The target was a cupin domain-containing protein from Bacillaceae, and its sequence may represent a single domain: MLYRIQDKGCSIKIFDLGGEVHETTRQYLVGNLGRPQELNHFQDDKLEIGITSYNEPNCEAPHYHTQAYEYQYIISGETEYIDIESGEEYSFYAGDFYVTPPGIRYAQRSKPGTTIFFIKSPPGDDKVVIEPSKEIETWMKKVNES

The site was a largely hydrophobic face of β-strands bordered by loops. Against it lay the starting design, a three-helix minibinder of 66 residues: DDEIYQEFLLEFAKLMKEVLKALDSDDDKEFNEALDRIEEYFKNHPDFNPEVAEVIIDFFRRLRER

Binder helix 1 ran across target Tyr69, Tyr71, Tyr73, Phe97, Phe117 and Ile119, while helix 3 covered target Leu29, Val30, Phe42, Ile49 and Ile51. All structures and binding outcomes described here were computed, not measured. Each step made substitutions in the best binder so far, the incumbent, and they were carried forward only if predicted binding improved.

## Step 1: Leu9Val and Phe12Pro

Given Leu9Val and Phe12Pro, predicted binding dropped sharply. In helix 1, Leu9 had rested against target Tyr71 and Ser121, and Phe12 against target Ile49 and Ile119. The variant could not be placed reliably. Proline removes the aromatic ring and a backbone hydrogen-bond donor, so it may have disrupted both packing and helix, although its effect was not isolated.

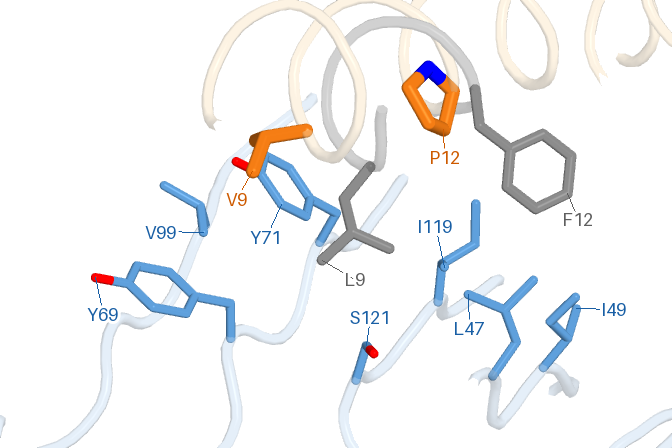
Leu9Val and Phe12Pro are overlaid on the earlier pose, with old side chains gray, new ones orange and target residues, including Ile49, Tyr71 and Ile119, blue. In every panel, a dashed line is a polar contact in that particular model; some don't hold up in repeat predictions, and the text doesn't count them.

## Step 2: Leu63Val and Arg66Leu

Leu63Val and Arg66Leu were evaluated together, and the resulting binder was predicted to be much looser than the incumbent. Leu63 in helix 3 had contacted target Leu17, while the terminal Arg66 had grazed target Asp16, Leu17 and Gly18. Neither replacement kept a stable contact. Valine may have been too short, but either substitution could have caused the loss.

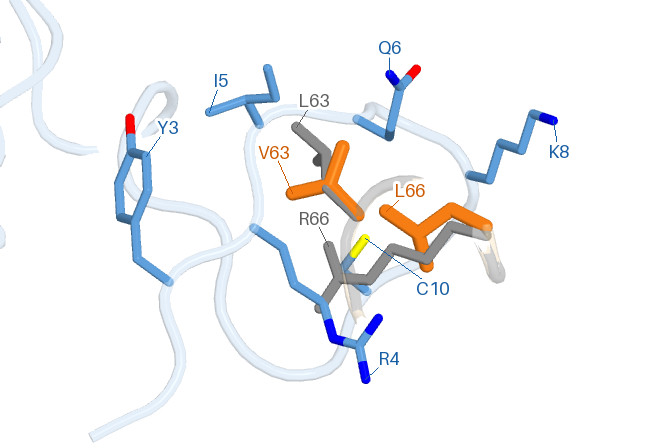
Leu63Val and Arg66Leu are shown near target Tyr3, Arg4 and Ile5, with the old binder overlaid on the new pose.

## Step 3: Asp24Lys and Val52Thr

In simulations of the complex, the Asp24Lys and Val52Thr variant was predicted to bind less favorably than the incumbent. Asp24 in helix 1 had touched target Ile12 and Lys13 and hydrogen-bonded to the latter's backbone, whereas lysine made no lasting contact. In helix 3, Thr52 stayed against target Val30 and hydrogen-bonded to Asp44 but lost valine's packing with target Phe42 and Asp44. Charge repulsion and reduced nonpolar packing were both plausible causes.

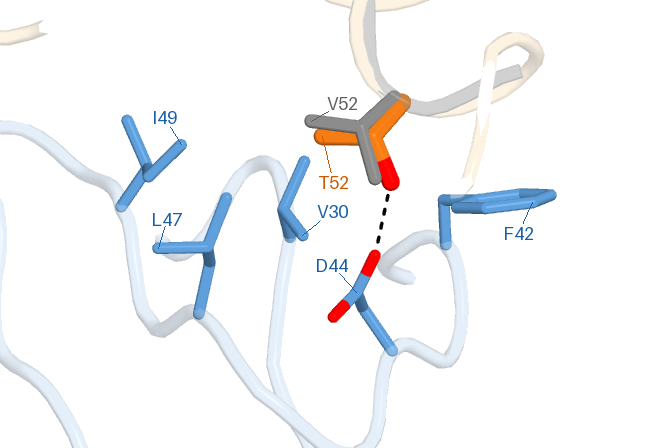
Val52Thr is shown with target Val30, Phe42 and Asp44.

## Step 4: Glu51Gln

Under Glu51Gln, predicted affinity held about steady. Both side chains at this helix 3 position leaned on target Phe42, suggesting that the contact did not depend on a negative charge. Binder Phe59 also reached target Leu17, without evident benefit.

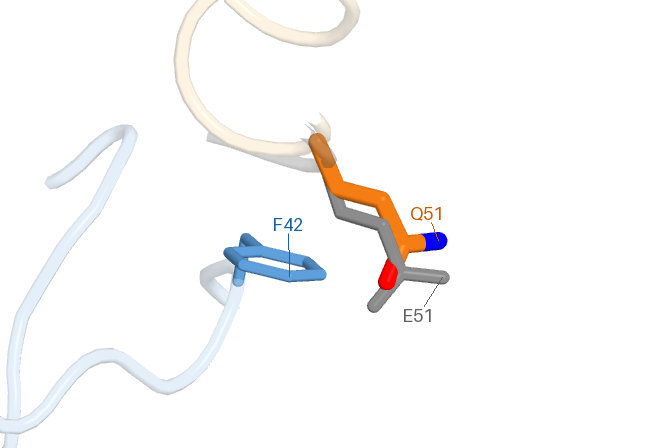
Glu51Gln is shown beside target Phe42.

## Step 5: Leu23Arg

With Leu23Arg, computed binding fell steeply. Leu23 in helix 1 had only brushed target Phe15, and the variant had no reliable binding position. So slight a contact did not explain the result. The leucine may instead have supported the binder's own fold in a way that charged arginine could not.

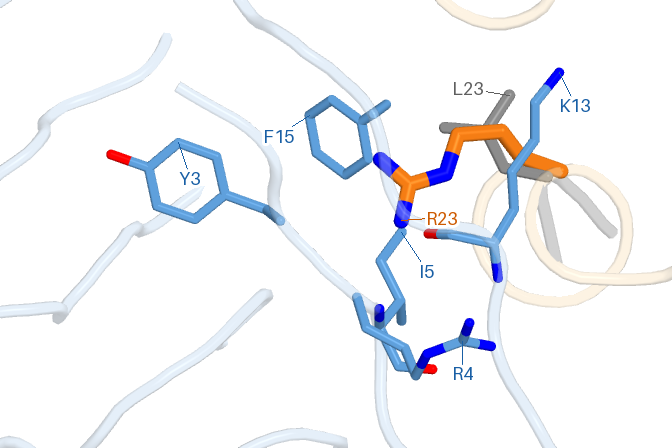
Leu23Arg is overlaid on the earlier pose near target Lys13 and Phe15.

## Step 6: Leu9Met and Lys17Phe

The pair Leu9Met and Lys17Phe gave a binder modelled as looser than the incumbent. Met9 kept leucine's partners and added target Leu47 and Ile119. Further along helix 1, Phe17 kept target Tyr73 and added target Gln6 and Phe97. Binder Leu10, however, lost its contact with target Tyr71. The new side chains may have gained contacts at the expense of the helix's overall fit.

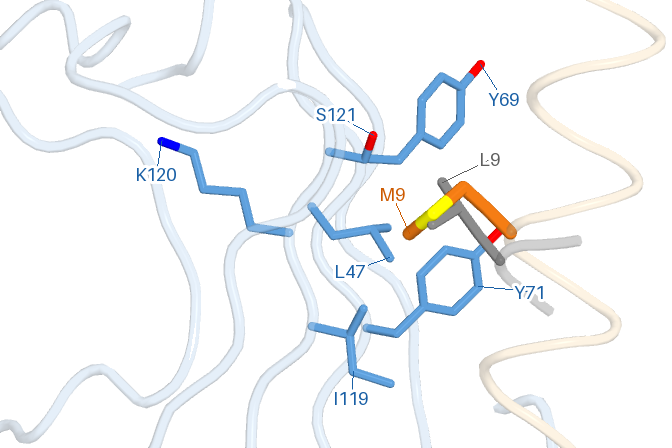
Leu9Met is shown with target Leu47, Tyr71, Ile119 and Ser121.

## Step 7: Tyr5His and Ala13Gly

The variant carrying Tyr5His and Ala13Gly was predicted to bind less favorably than the incumbent. Binder Tyr5 had hydrogen-bonded to target Ser121 and the Lys46 backbone. In a shifted pose, His5 instead met target Tyr69 and Tyr71, hydrogen-bonding to the latter. Binder Ala13 had fitted against target Tyr71 and Phe97, whereas glycine only skimmed Phe97. Histidine's shorter reach and glycine's poor helix propensity may both have contributed.

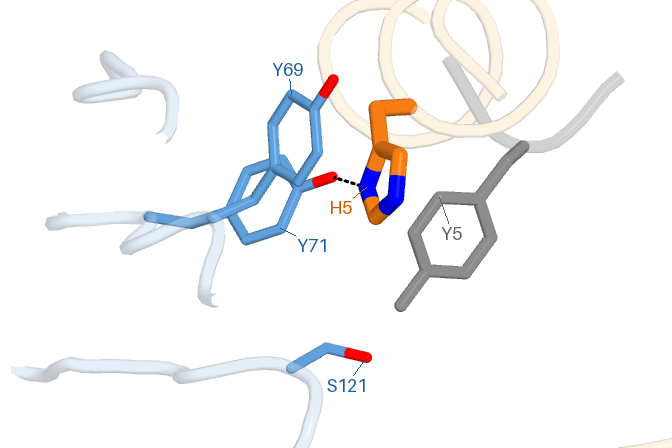
Tyr5His is shown with target Tyr69, Tyr71 and Ser121, with the old binder overlaid on the new pose.

## Step 8: Lys17Gln

Under Lys17Gln, expected affinity was essentially unchanged. Glutamine preserved lysine's contact with target Tyr73 and also touched Phe97. A positive charge therefore appeared unnecessary beside these aromatic rings.

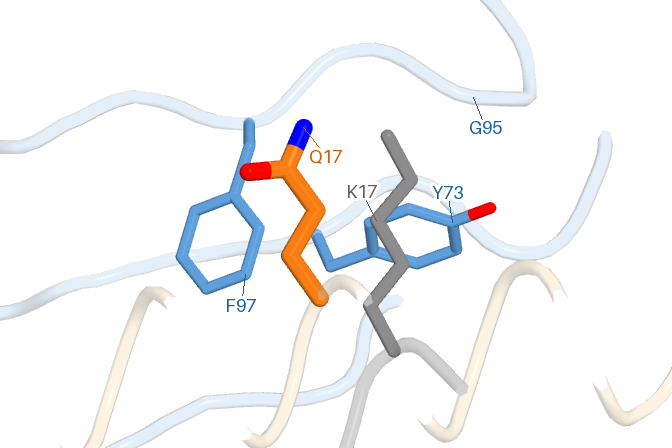
Lys17Gln is shown with target Tyr73, Gly95 and Phe97.

## Step 9: Leu10Ala and Asp24Arg

Given Leu10Ala and Asp24Arg, predicted binding dropped by a wide margin. Binder Leu10 had covered target Tyr71, and binder Asp24 had engaged target Ile12 and Lys13. No dependable pose emerged for the variant. Removing nonpolar surface and placing a positive charge near a target lysine may each have hurt, but this step could not separate them.

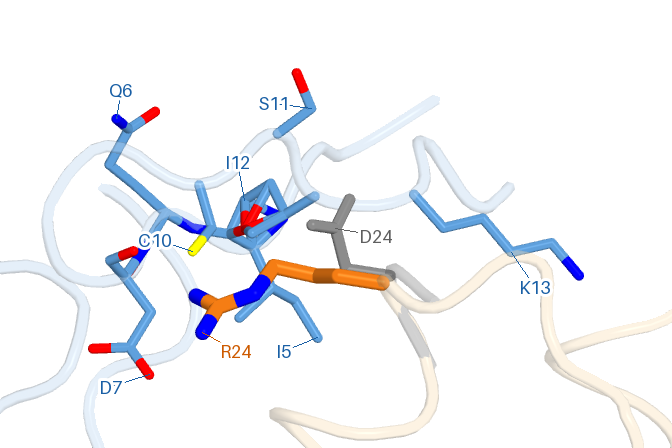
Asp24Arg is overlaid on the earlier pose near target Ser11, Ile12 and Lys13.

## Step 10: Gln6Met

Evaluated alone, Gln6Met gave a binder predicted to be about as tight as the incumbent. Methionine lay against target Tyr69 as glutamine had. Both are flexible and similar in length, and extra hydrophobicity at this early helix 1 position seemed to add little.

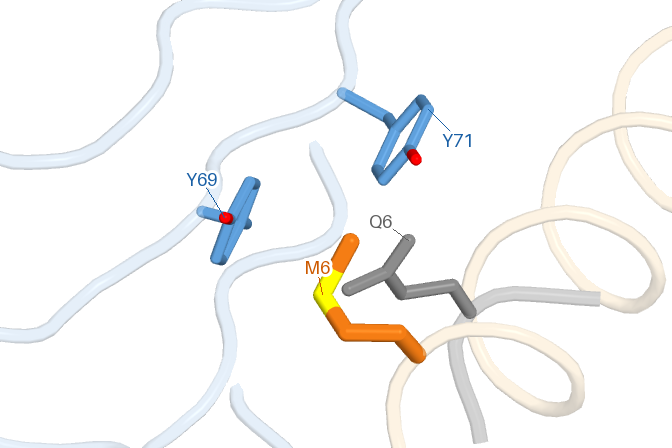
Gln6Met is shown with target Tyr69 and Tyr71.

## Step 11: Gln6Ile and Leu20Met

In simulations, the Gln6Ile and Leu20Met variant was computed to bind far less favorably than the incumbent. The pose moved, and binder Ile6 no longer held target Tyr69. Leu20 in helix 1 had nestled among target Tyr73, Ile75 and Phe117, but methionine retained only Tyr73. Leucine's branched shape may suit that cluster better, although the isoleucine could also have been responsible.

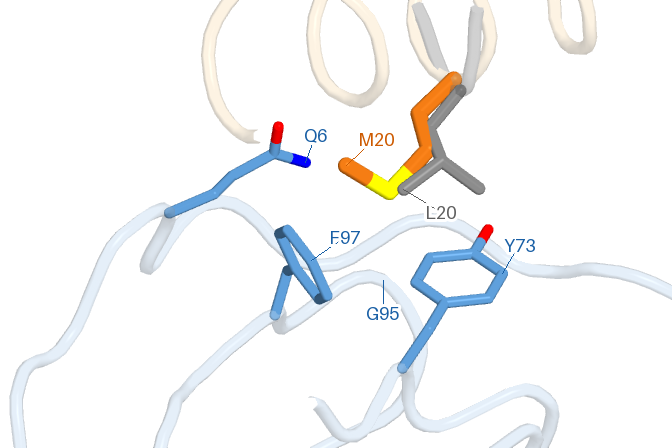
Leu20Met is shown near target Tyr73 and Phe97, with the old binder overlaid on the new pose.

## Step 12: Leu9Val and Arg66Gln

Under Leu9Val and Arg66Gln, predicted affinity went up, and this variant became the incumbent. Binder Val9 kept target Tyr71 and Ser121 and added Leu47, while binder Gln66 only grazed target Asp16. Binder Gln6 gained a hydrogen bond to the target Ser121 backbone, and binder Lys21 and Ile56 reached target Cys10 and Leu29, respectively. The smaller valine may have let helix 1 settle closer, but neither substitution was tested alone. The result also pointed to proline as the likelier problem in step 1.

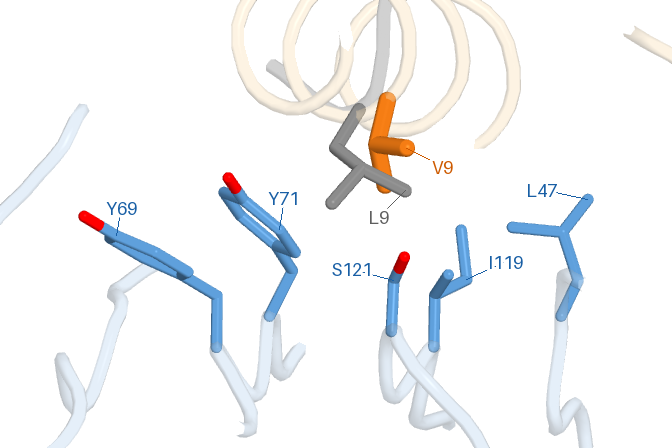
Leu9Val is shown with target Leu47, Tyr71 and Ser121.

## Step 13: Leu10Ala

With Leu10Ala, modelled binding fell far below that of the new incumbent. Alanine lost leucine's contact with target Tyr71, and the binder shifted, breaking the hydrogen bonds from its Tyr5 and Gln6 to the target backbone. Leucine's packing against the ring probably helped hold this end of helix 1 in place.

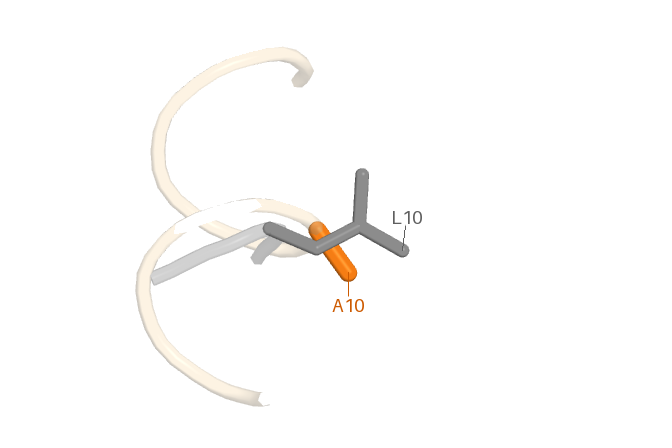
Leu10Ala is shown with the old binder overlaid on the new pose and no target residue near enough to draw.

## Step 14: Leu20Phe

Leu20Phe produced a binder predicted to be looser than the incumbent. Phenylalanine retained target Tyr73, Ile75 and Phe117 and added Ile12. However, binder Met16 lost target Ile119, binder Lys21 lost target Cys10, and binder Asp24 lost its hydrogen bond to target Lys13. The ring may have been too bulky for neighboring residues to sit closely.

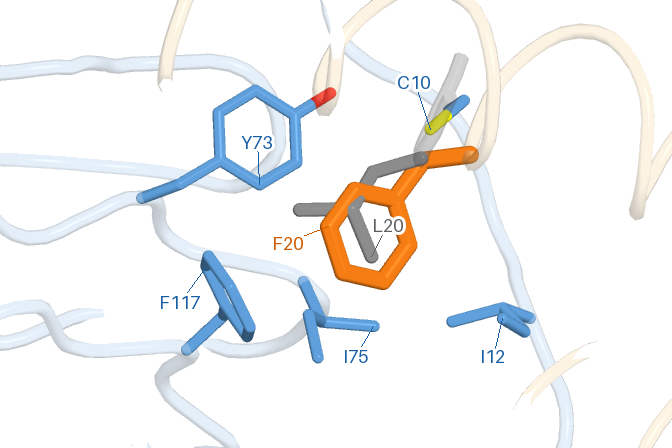
Leu20Phe is shown with target Ile12, Tyr73, Ile75 and Phe117.

## Step 15: Leu10Tyr

In the simulated complex, the Leu10Tyr variant was predicted to bind much less favorably than the incumbent. The new ring scarcely reached target Tyr71. Binder Gln6 lost its hydrogen bond to the target backbone, and binder Val9 and Leu20 parted from target Leu47 and Ile75, respectively. Together with the alanine result, this suggested that the position needed a medium-sized aliphatic side chain.

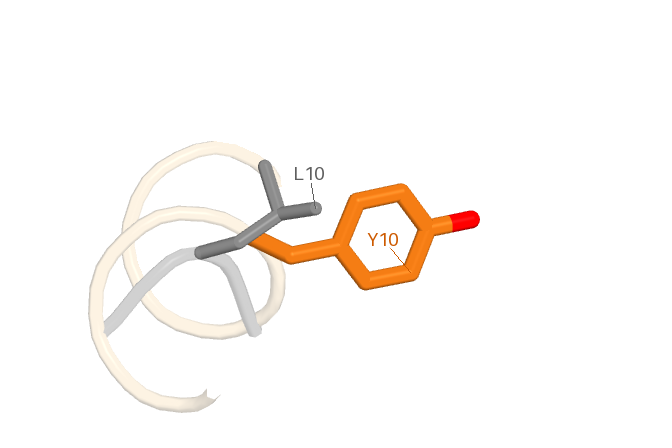
Leu10Tyr is shown with the old binder overlaid on the new pose and no target residue within drawing range.

## Step 16: Lys17Ala

Under Lys17Ala, computed affinity rose, and the substitution joined the incumbent. Alanine contacted target Tyr73 and Phe97, as lysine had in the preceding incumbent, and binder Lys21 lost target Cys10, so contacts alone did not explain the gain. Glutamine had made little difference here, and phenylalanine had belonged to an unfavorable pair. Small size or helix propensity thus seemed a likelier cause than charge removal alone.

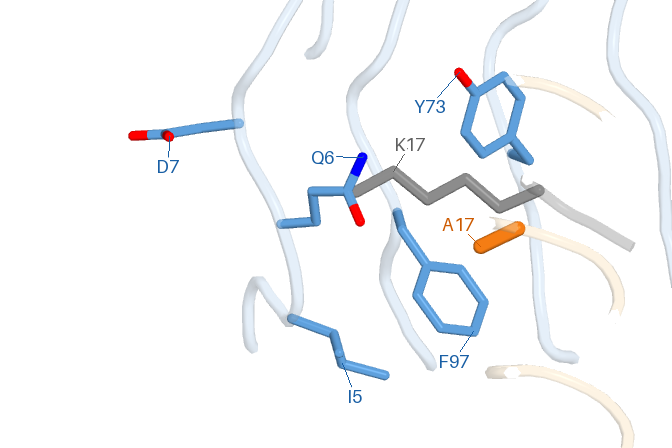
Lys17Ala is shown with target Gln6, Tyr73 and Phe97.

## Step 17: Leu20Phe and Glu51Gln

Given Leu20Phe and Glu51Gln, predicted binding dropped. Binder Phe20 again added target Ile12 to leucine's partners, and binder Gln51 stayed on target Phe42, but binder Ile56 lost target Leu29. The earlier single substitutions implicated the bulky phenylalanine more than the glutamine.

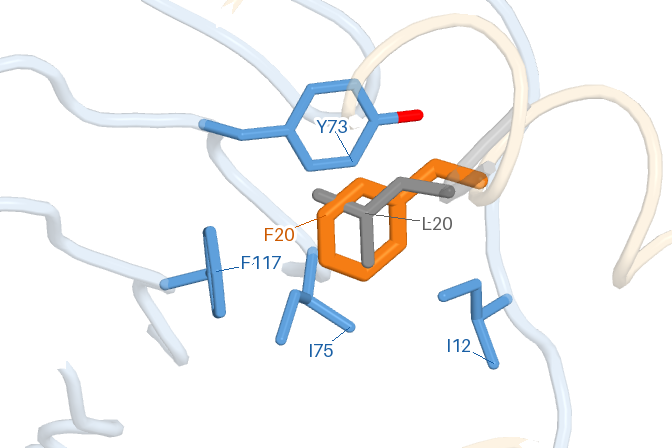
Leu20Phe is shown among target Ile12, Tyr73, Ile75 and Phe117.

## Step 18: Asp24Ala

Asp24Ala yielded a binder expected to be about as tight as the incumbent, and it was not kept. By this stage the aspartate only rested against target Ile12, and alanine did the same. The carboxylate appeared dispensable in this background.

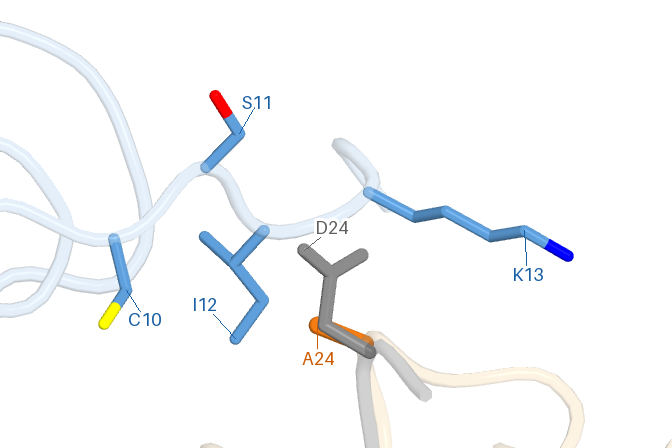
Asp24Ala is shown with target Cys10, Ser11, Ile12 and Lys13.

## The final design and the target's preferences

The best design overall carried Leu9Val, Lys17Ala and Arg66Gln, had a confidently modelled interface and was predicted to bind better than the starting design: DDEIYQEFVLEFAKLMAEVLKALDSDDDKEFNEALDRIEEYFKNHPDFNPEVAEVIIDFFRRLREQ

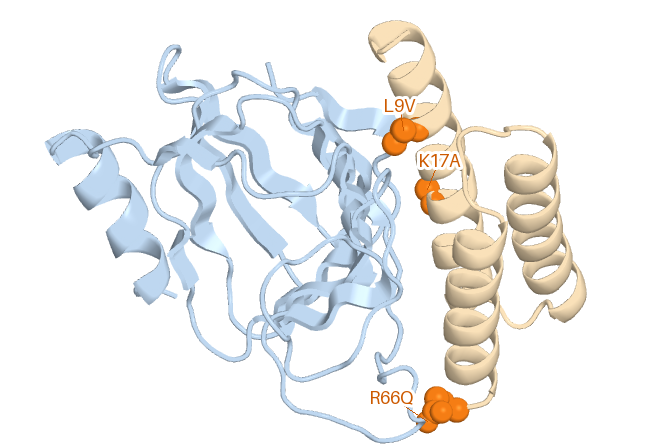
The final complex is shown with the target pale blue, the binder pale orange and the side chains from Leu9Val, Lys17Ala and Arg66Gln as orange spheres.

The predictions favored a closely fitted nonpolar face on binder helix 1. The clearest preferences were for leucine at position 10, against target Ile5 and Tyr71, and at position 20, among target Tyr73, Ile75 and Phe117. Compact Val9, Ala13 and Ala17 lay against the target's aromatic rings, although valine's benefit was seen only alongside Arg66Gln. The larger Phe12 covered target Leu47, Ile49 and Ile119, and binder Met16 met target Phe117. Near the start of the helix, Tyr5 rested on target Lys46, and binder Gln6 hydrogen-bonded to target Tyr71 and Ser121.

Helix 3 supplied a second, less thoroughly tested hydrophobic strip through Val52, Val55, Ile56, Phe59, Phe60 and Leu63. Negative charge appeared optional at binder positions 24 and 51.

The predictions disfavored alanine or tyrosine at binder position 10, phenylalanine at 20 and arginine at 23. Paired substitutions gave less certain warnings against proline or glycine within helix 1, methionine at 9 or 20, positive charge at 24, threonine at 52 and valine at 63. Overall, they favored intact helices and side chains sized to the target's hydrophobic face over added bulk.